Researcher: The target is an HPt domain-containing protein from Pelagibius, possibly just one domain of it: MGLDNDKSAAMRAAFQADLARRLSEIEAVIDQLQTGRASFEEASAAFSAQLHDIKGTGRPFGVPQATDLAADFERTIKTETWREENAPGLVRQLVSRLRALC

The starting binder is a 69-residue minibinder: SELKEIIEYFREVVSEYRKEEGLANEEELREADRRVERRYERHAGSGSEEEEEKLLMEVYRIYSKILSR

Here is the predicted structure of the unmutated complex.
């Protein structure tokens, strides 16, 4: 394994560790929403901020699939299907897919 | 030495990506470089894998912050 492979692996590992942290934060926001400690608007803003960061960092750090999933979900948030009753299930599906990239 | 090479690689990738995306603000990159240098200097002399991983995660956070525009 050459030095360039080590550098690429280090970049992916850093992103993956940070992604795991972000997913835990996203799950906490779902809980806040479902227990009434956050409004739907507050939760939506928090999800959007996390997705924006994941979208911007996945590809350069060697996990383009994370960028693609985040970008797709950002579009979902902007559709009429994004409603308080649907959001926890949709976000949990995204978390499951992103966690597989960790 | 290997740790510094990995940090320089993070910087190179981030710098090139910013240029390609039209996000090239030299002030932001220079500020990030200063923050990274300070973190690296505080790390100097520590040899444990755990301390190296912590440093790399700090460096990751500094450089990745300027990508999410």

Where do they meet?

Modeller: The binder's first and third helices lie against helical stretches of the target, spanning L3 to D18 and H52 to R59, and against the target's loop residues P60 and F61. Every structure and outcome here comes from computation, not measurement.

Researcher: Take E5->M, Y60->R and L67->N together. Binder E5 grazes target L3 and K7, Y60 rests on target A14, F15, D18 and F61, and L67 on target T57, P60 and F61. Which way would predicted binding move?

Modeller: Sharply downward, so the start remains the working design. No reliable binding pose emerges. Putting polar side chains on largely nonpolar patches is a likely cause, though the substitutions cannot be separated here.

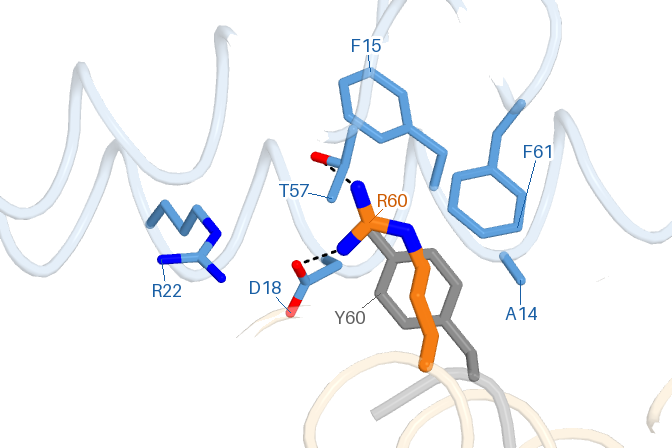
Y60->R near target A14, F15, D18 and F61, with the old side chain gray, the new one orange and target residues blue. Only one of the repeated predictions is pictured each time, with dashes for its possible hydrogen bonds; the text goes by what most predictions agree on, which may be fewer bonds.

Researcher: Binder S64 only brushes target T57 and F61. Is S64->A predicted to be an improvement?

Modeller: No, roughly equal, and it is not kept. Alanine still brushes target T57, so the serine hydroxyl seems dispensable.

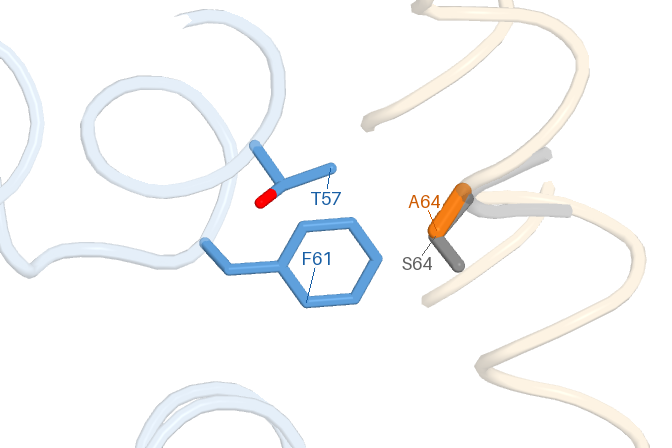
S64->A beside target T57 and F61.

Researcher: Binder K54, in the third helix, has no lasting target contact. Does K54->E strengthen modelled binding?

Modeller: No, it stays about the same, and K54 remains. Glutamate makes no steady contact either, which may be why reversing the charge matters little. A backbone hydrogen bond between binder S68 and target H52 disappears without evident cost.

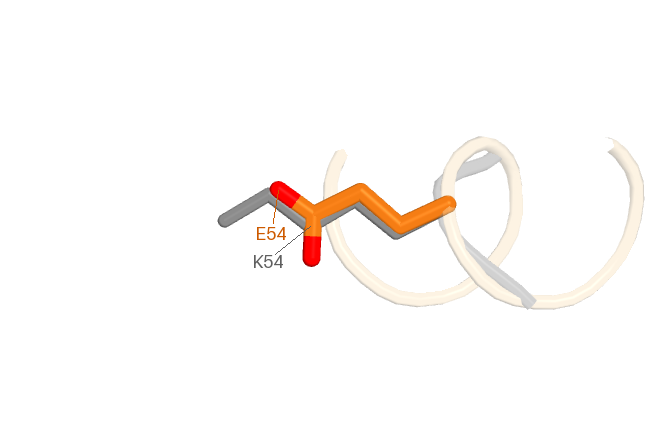
K54->E, with no target residue near enough to draw.

Researcher: True or false: Y60->K, replacing the binder ring that lies on target A14, F15, D18 and F61, changes predicted binding very little.

Modeller: False; it deteriorates greatly, and the model finds no convincing pose. Lysine could in principle pair with target D18, but a flexible, charged chain is probably a poor replacement for a broad ring against the phenylalanines.

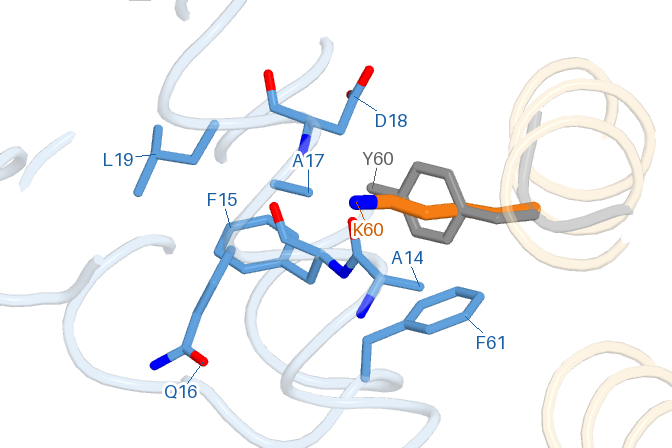
Y60->K laid onto the earlier design's pose, near target A14, F15, D18 and F61.

Researcher: In the first helix, binder Y9 touches target K7 and M11, and Y17 touches target P60. Y60 sits on its usual patch. Is Y9->M with Y17->W and Y60->F a predicted upgrade?

Modeller: No, a downgrade. M9 and F60 keep the same partners, and W17 adds target R59. Elsewhere, binder V13 gains target F61, binder F10 loses target A10, and binder E2 moves away from the like-charged target D6. These mixed shifts single out no cause.

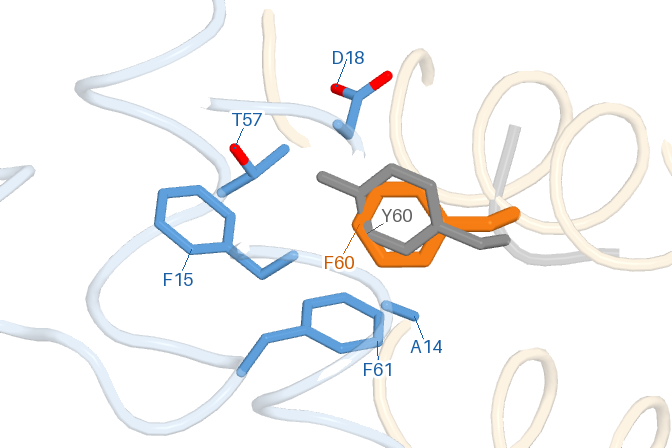
Y60->F near target A14, F15, D18 and F61.

Researcher: The binder's terminal R69 has no steady partner on the target. With R69->H, where would predicted binding go?

Modeller: Probably nowhere, so R69 stays. H69 gains a backbone hydrogen bond to target H52, but a bond at a mobile chain end, competing with water, may be worth little.

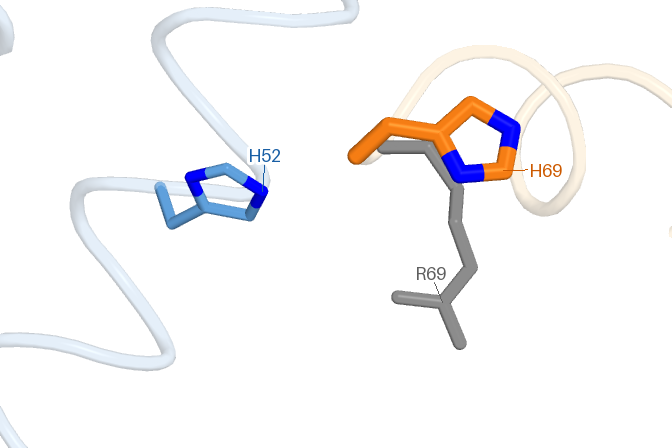
R69->H beside target H52.

Researcher: Back to binder S64, at the edge of target T57 and F61. Is S64->G a predicted improvement?

Modeller: No, a step backward. Glycine still grazes target T57. Since alanine is tolerated, the likely cost is glycine's flexibility, which tends to destabilize a helix.

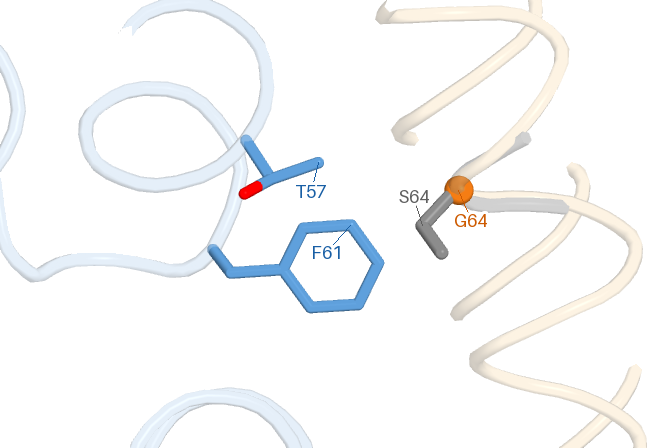
S64->G beside target T57 and F61.

Researcher: Binder N25, in a loop, and E51, in the third helix, have no steady target contacts, while S68 has its backbone hydrogen bond to target H52. Does combining N25->T, E51->Q and S68->T strengthen modelled binding?

Modeller: Yes, and all three enter the working design. T68 keeps the bond and also leans on target D53, plausibly through its extra methyl group. T25 and Q51 stay off the target but could act indirectly, so no single substitution earns the credit.

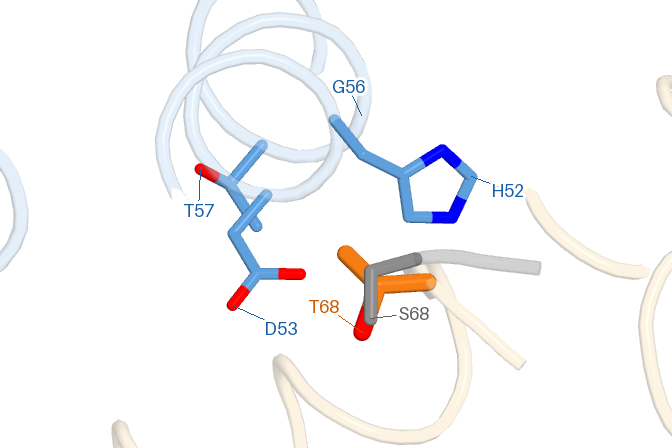
S68->T near target H52, D53, G56 and T57.

Researcher: True or false: Y60->F alone, removing the hydroxyl from the binder ring on target A14, F15, D18 and F61, hardly changes predicted binding.

Modeller: False; it deteriorates, though less than with lysine. Phenylalanine touches the same residues, so the contacts do not explain the loss. Perhaps the hydroxyl suits the polar edge of the patch, by target D18.

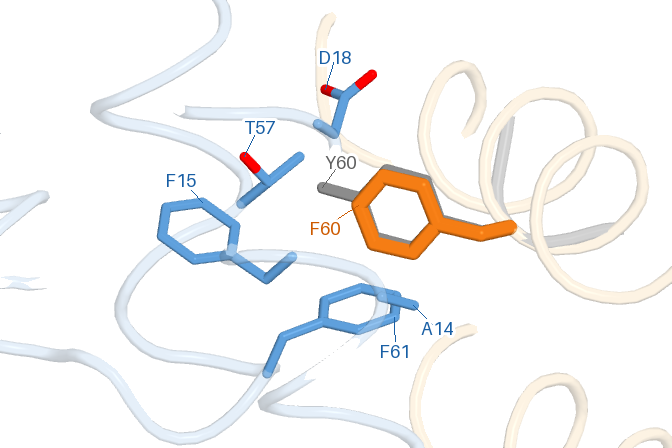
Y60->F against target A14, F15, D18 and F61.

Researcher: Binder R18, in the first helix, makes no stable target contact. Is R18->L a predicted upgrade?

Modeller: Yes, and it joins the working design. L18 stays off the target too, but binder Y60 now hydrogen-bonds to target D18 and binder Y9 reaches target S8. Meanwhile binder V13 loses target P60, and binder M57 loses target D18. Leucine may alter how the binder's helices settle together, adjusting the interface indirectly.

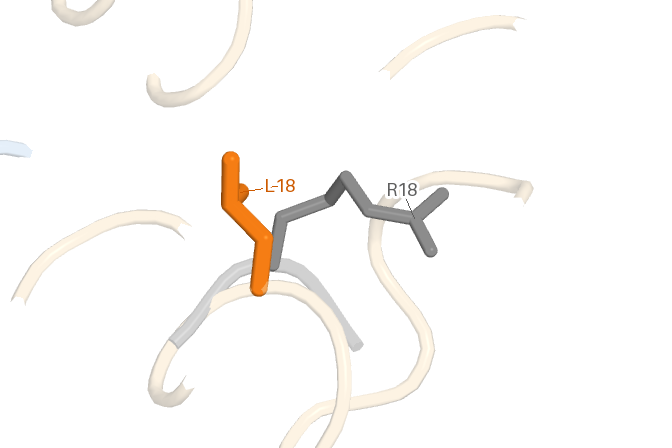
R18->L, with no target residue close enough to show.

Researcher: Binder Q51 and I66 lack steady target contacts, while Y60 has its packing and its bond to target D18. If the working design acquires Q51->E, Y60->H and I66->L, which way would predicted binding move?

Modeller: Downward. H60 keeps both the partners and the bond, E51 and L66 remain off the target, and binder M57 regains target D18. The smaller, more polar ring may cover the patch less well, but the other substitutions could contribute.

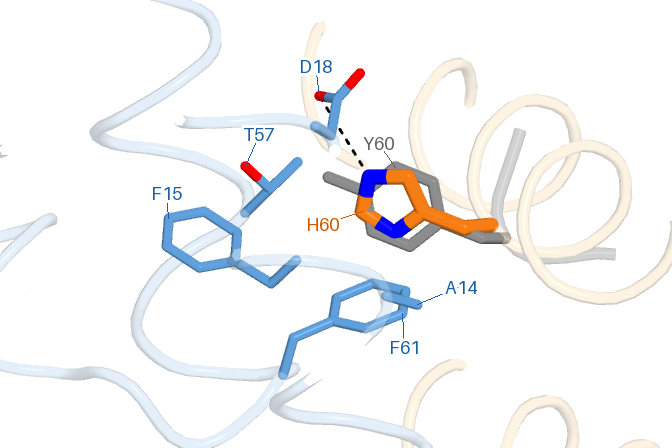
Y60->H near target A14, F15, D18 and F61.

Researcher: Binder L67 nestles against target T57, P60 and F61. Is L67->H a predicted improvement?

Modeller: No, a large step backward. Histidine touches target G56 and T57 and hydrogen-bonds to the G56 backbone, but leaves P60 and F61. Binder T68 also loses its bond to target H52. The new polar contact apparently cannot repay the lost hydrophobic packing.

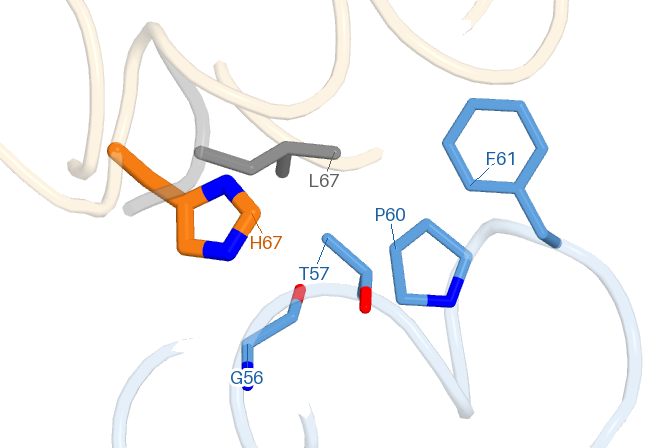
L67->H among target G56, T57, P60 and F61.

Researcher: Binder Y63, in the third helix, just skims target F61. Does Y63->N strengthen modelled binding?

Modeller: No, it gets weaker. Yet N63 sits more firmly against target F61, and binder Y9 trades packing on target S8 for a hydrogen bond to it. Those contacts offer no clear explanation; asparagine may support the binder's helix less well.

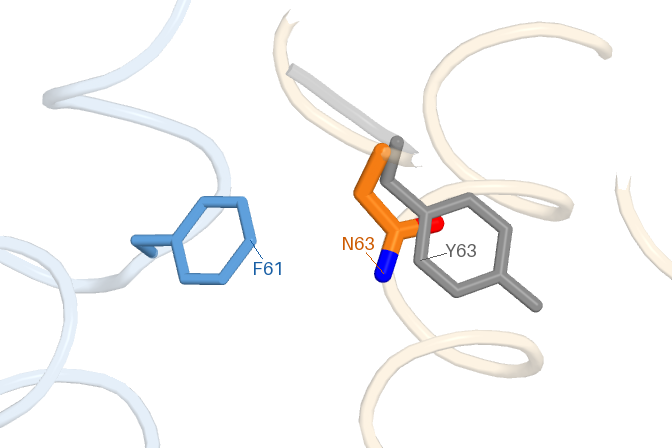
Y63->N beside target F61.

Researcher: Binder Y9 lies across target K7, S8 and M11. True or false: Y9->V changes predicted binding very little.

Modeller: False; it deteriorates. Valine keeps target K7 and M11 but no longer reaches S8. It probably covers less surface, and its branched shape is less suited to a helix.

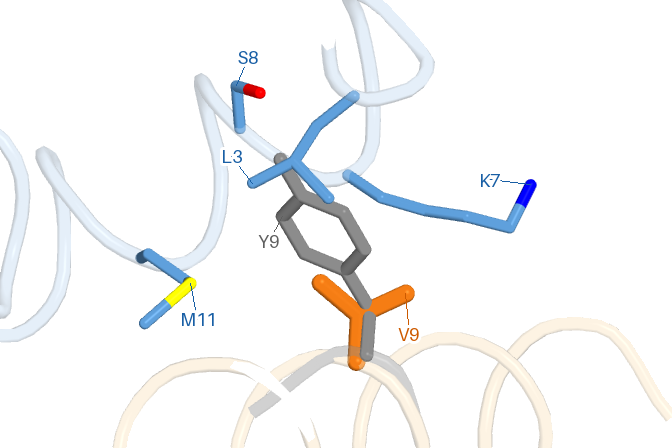
Y9->V near target L3, K7, S8 and M11.

Researcher: Binder F10 contacts target A10, M11, A14 and F61. Q51 is off the interface, and Y60 holds its patch by target D18. Is F10->W with Q51->E and Y60->L a predicted upgrade?

Modeller: No, a severe downgrade, with no trustworthy pose. Tryptophan may crowd the site, and leucine lacks tyrosine's ring and hydroxyl, but their separate effects are unknown.

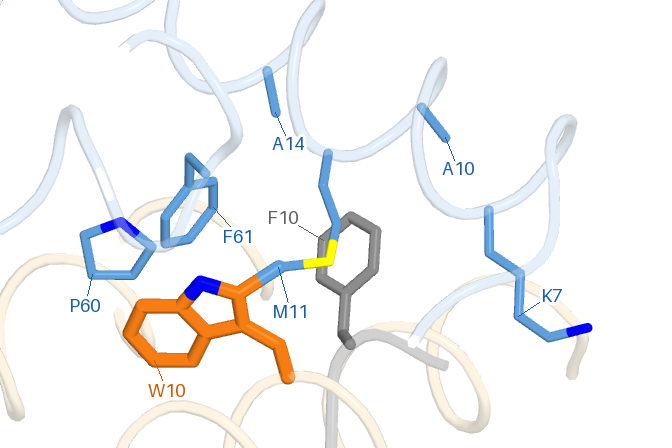
F10->W near target A10, M11, A14 and F61.

Researcher: Binder M57 touches target A14 and A17, while F10 and L67 both meet target F61. Where would F10->I, M57->V and L67->E together take predicted binding?

Modeller: Far downward, and the binder cannot be placed with confidence. Smaller side chains could leave gaps, and glutamate would bring charge to a nonpolar patch. Any of these might be responsible.

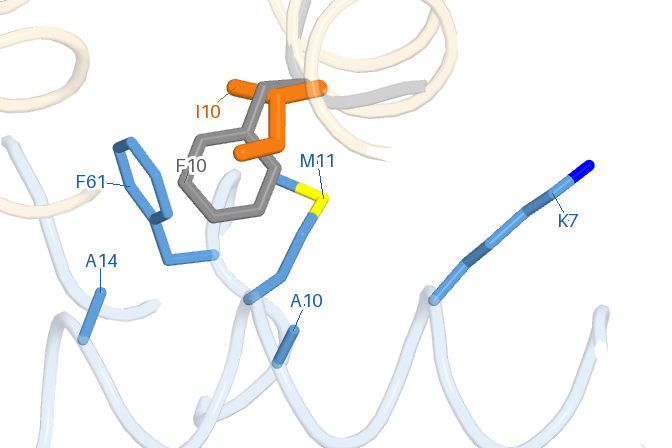
F10->I laid onto the earlier design's pose, near target A10, M11, A14 and F61.

Researcher: Is F10->R alone, replacing the binder ring against target A10, M11, A14 and F61, a predicted improvement?

Modeller: No, a major step backward, without a dependable pose. These nonpolar neighbors probably offer arginine nothing to offset the cost of burying its charge.

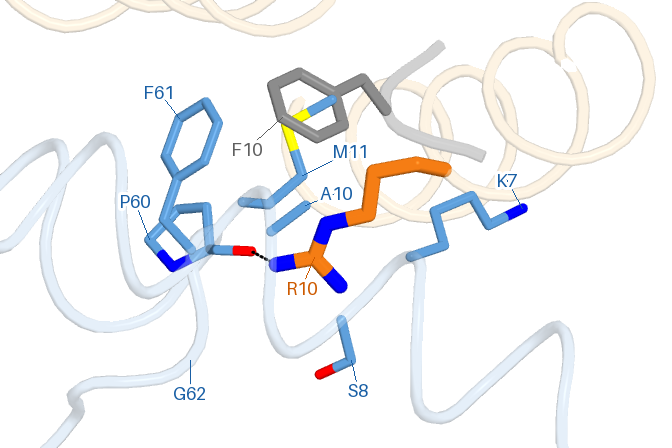
F10->R near target A10, M11, P60 and F61.

Researcher: Which design comes out best overall?

Modeller: The one carrying R18->L, N25->T, E51->Q and S68->T. Its modelled interface is confident, and its predicted binding is far better than the start's.

Its sequence is: SELKEIIEYFREVVSEYLKEEGLATEEELREADRRVERRYERHAGSGSEEQEEKLLMEVYRIYSKILTR

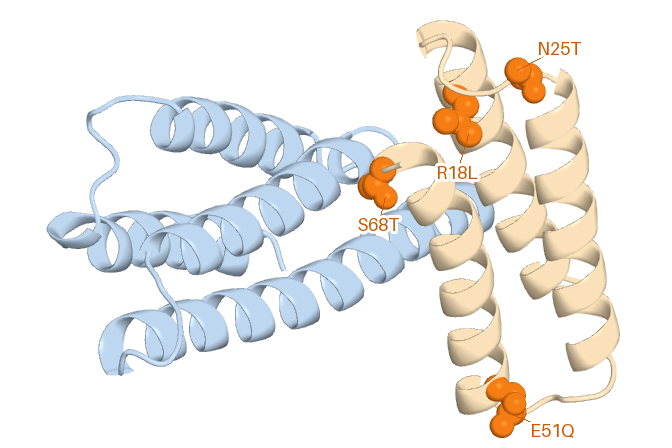
The final complex, with the target pale blue, the binder pale orange and side chains that differ from the start as orange spheres.

Researcher: So what does this target want from a binder?

Modeller: The predictions favor hydrophobic packing around target F61, carried by binder F10, Y60 and L67. That means phenylalanine at 10 against target M11 and A14, leucine at 67 against target T57 and P60, and tyrosine at 60, whose ring covers target F15 and which can hydrogen-bond to target D18. Binder Y9 extends the interface across target K7, S8 and M11.

They also favor keeping binder Y63, serine or alanine at 64, and leucine at 18, despite its lack of direct contact. Binder T25, Q51 and T68 are supported only as a group.

They disfavor charge at binder positions 10 and 60, polar side chains at 67, valine at 9 and glycine at 64. Even phenylalanine at 60 falls short, and an added hydrogen bond is not expected to make up for lost hydrophobic contact.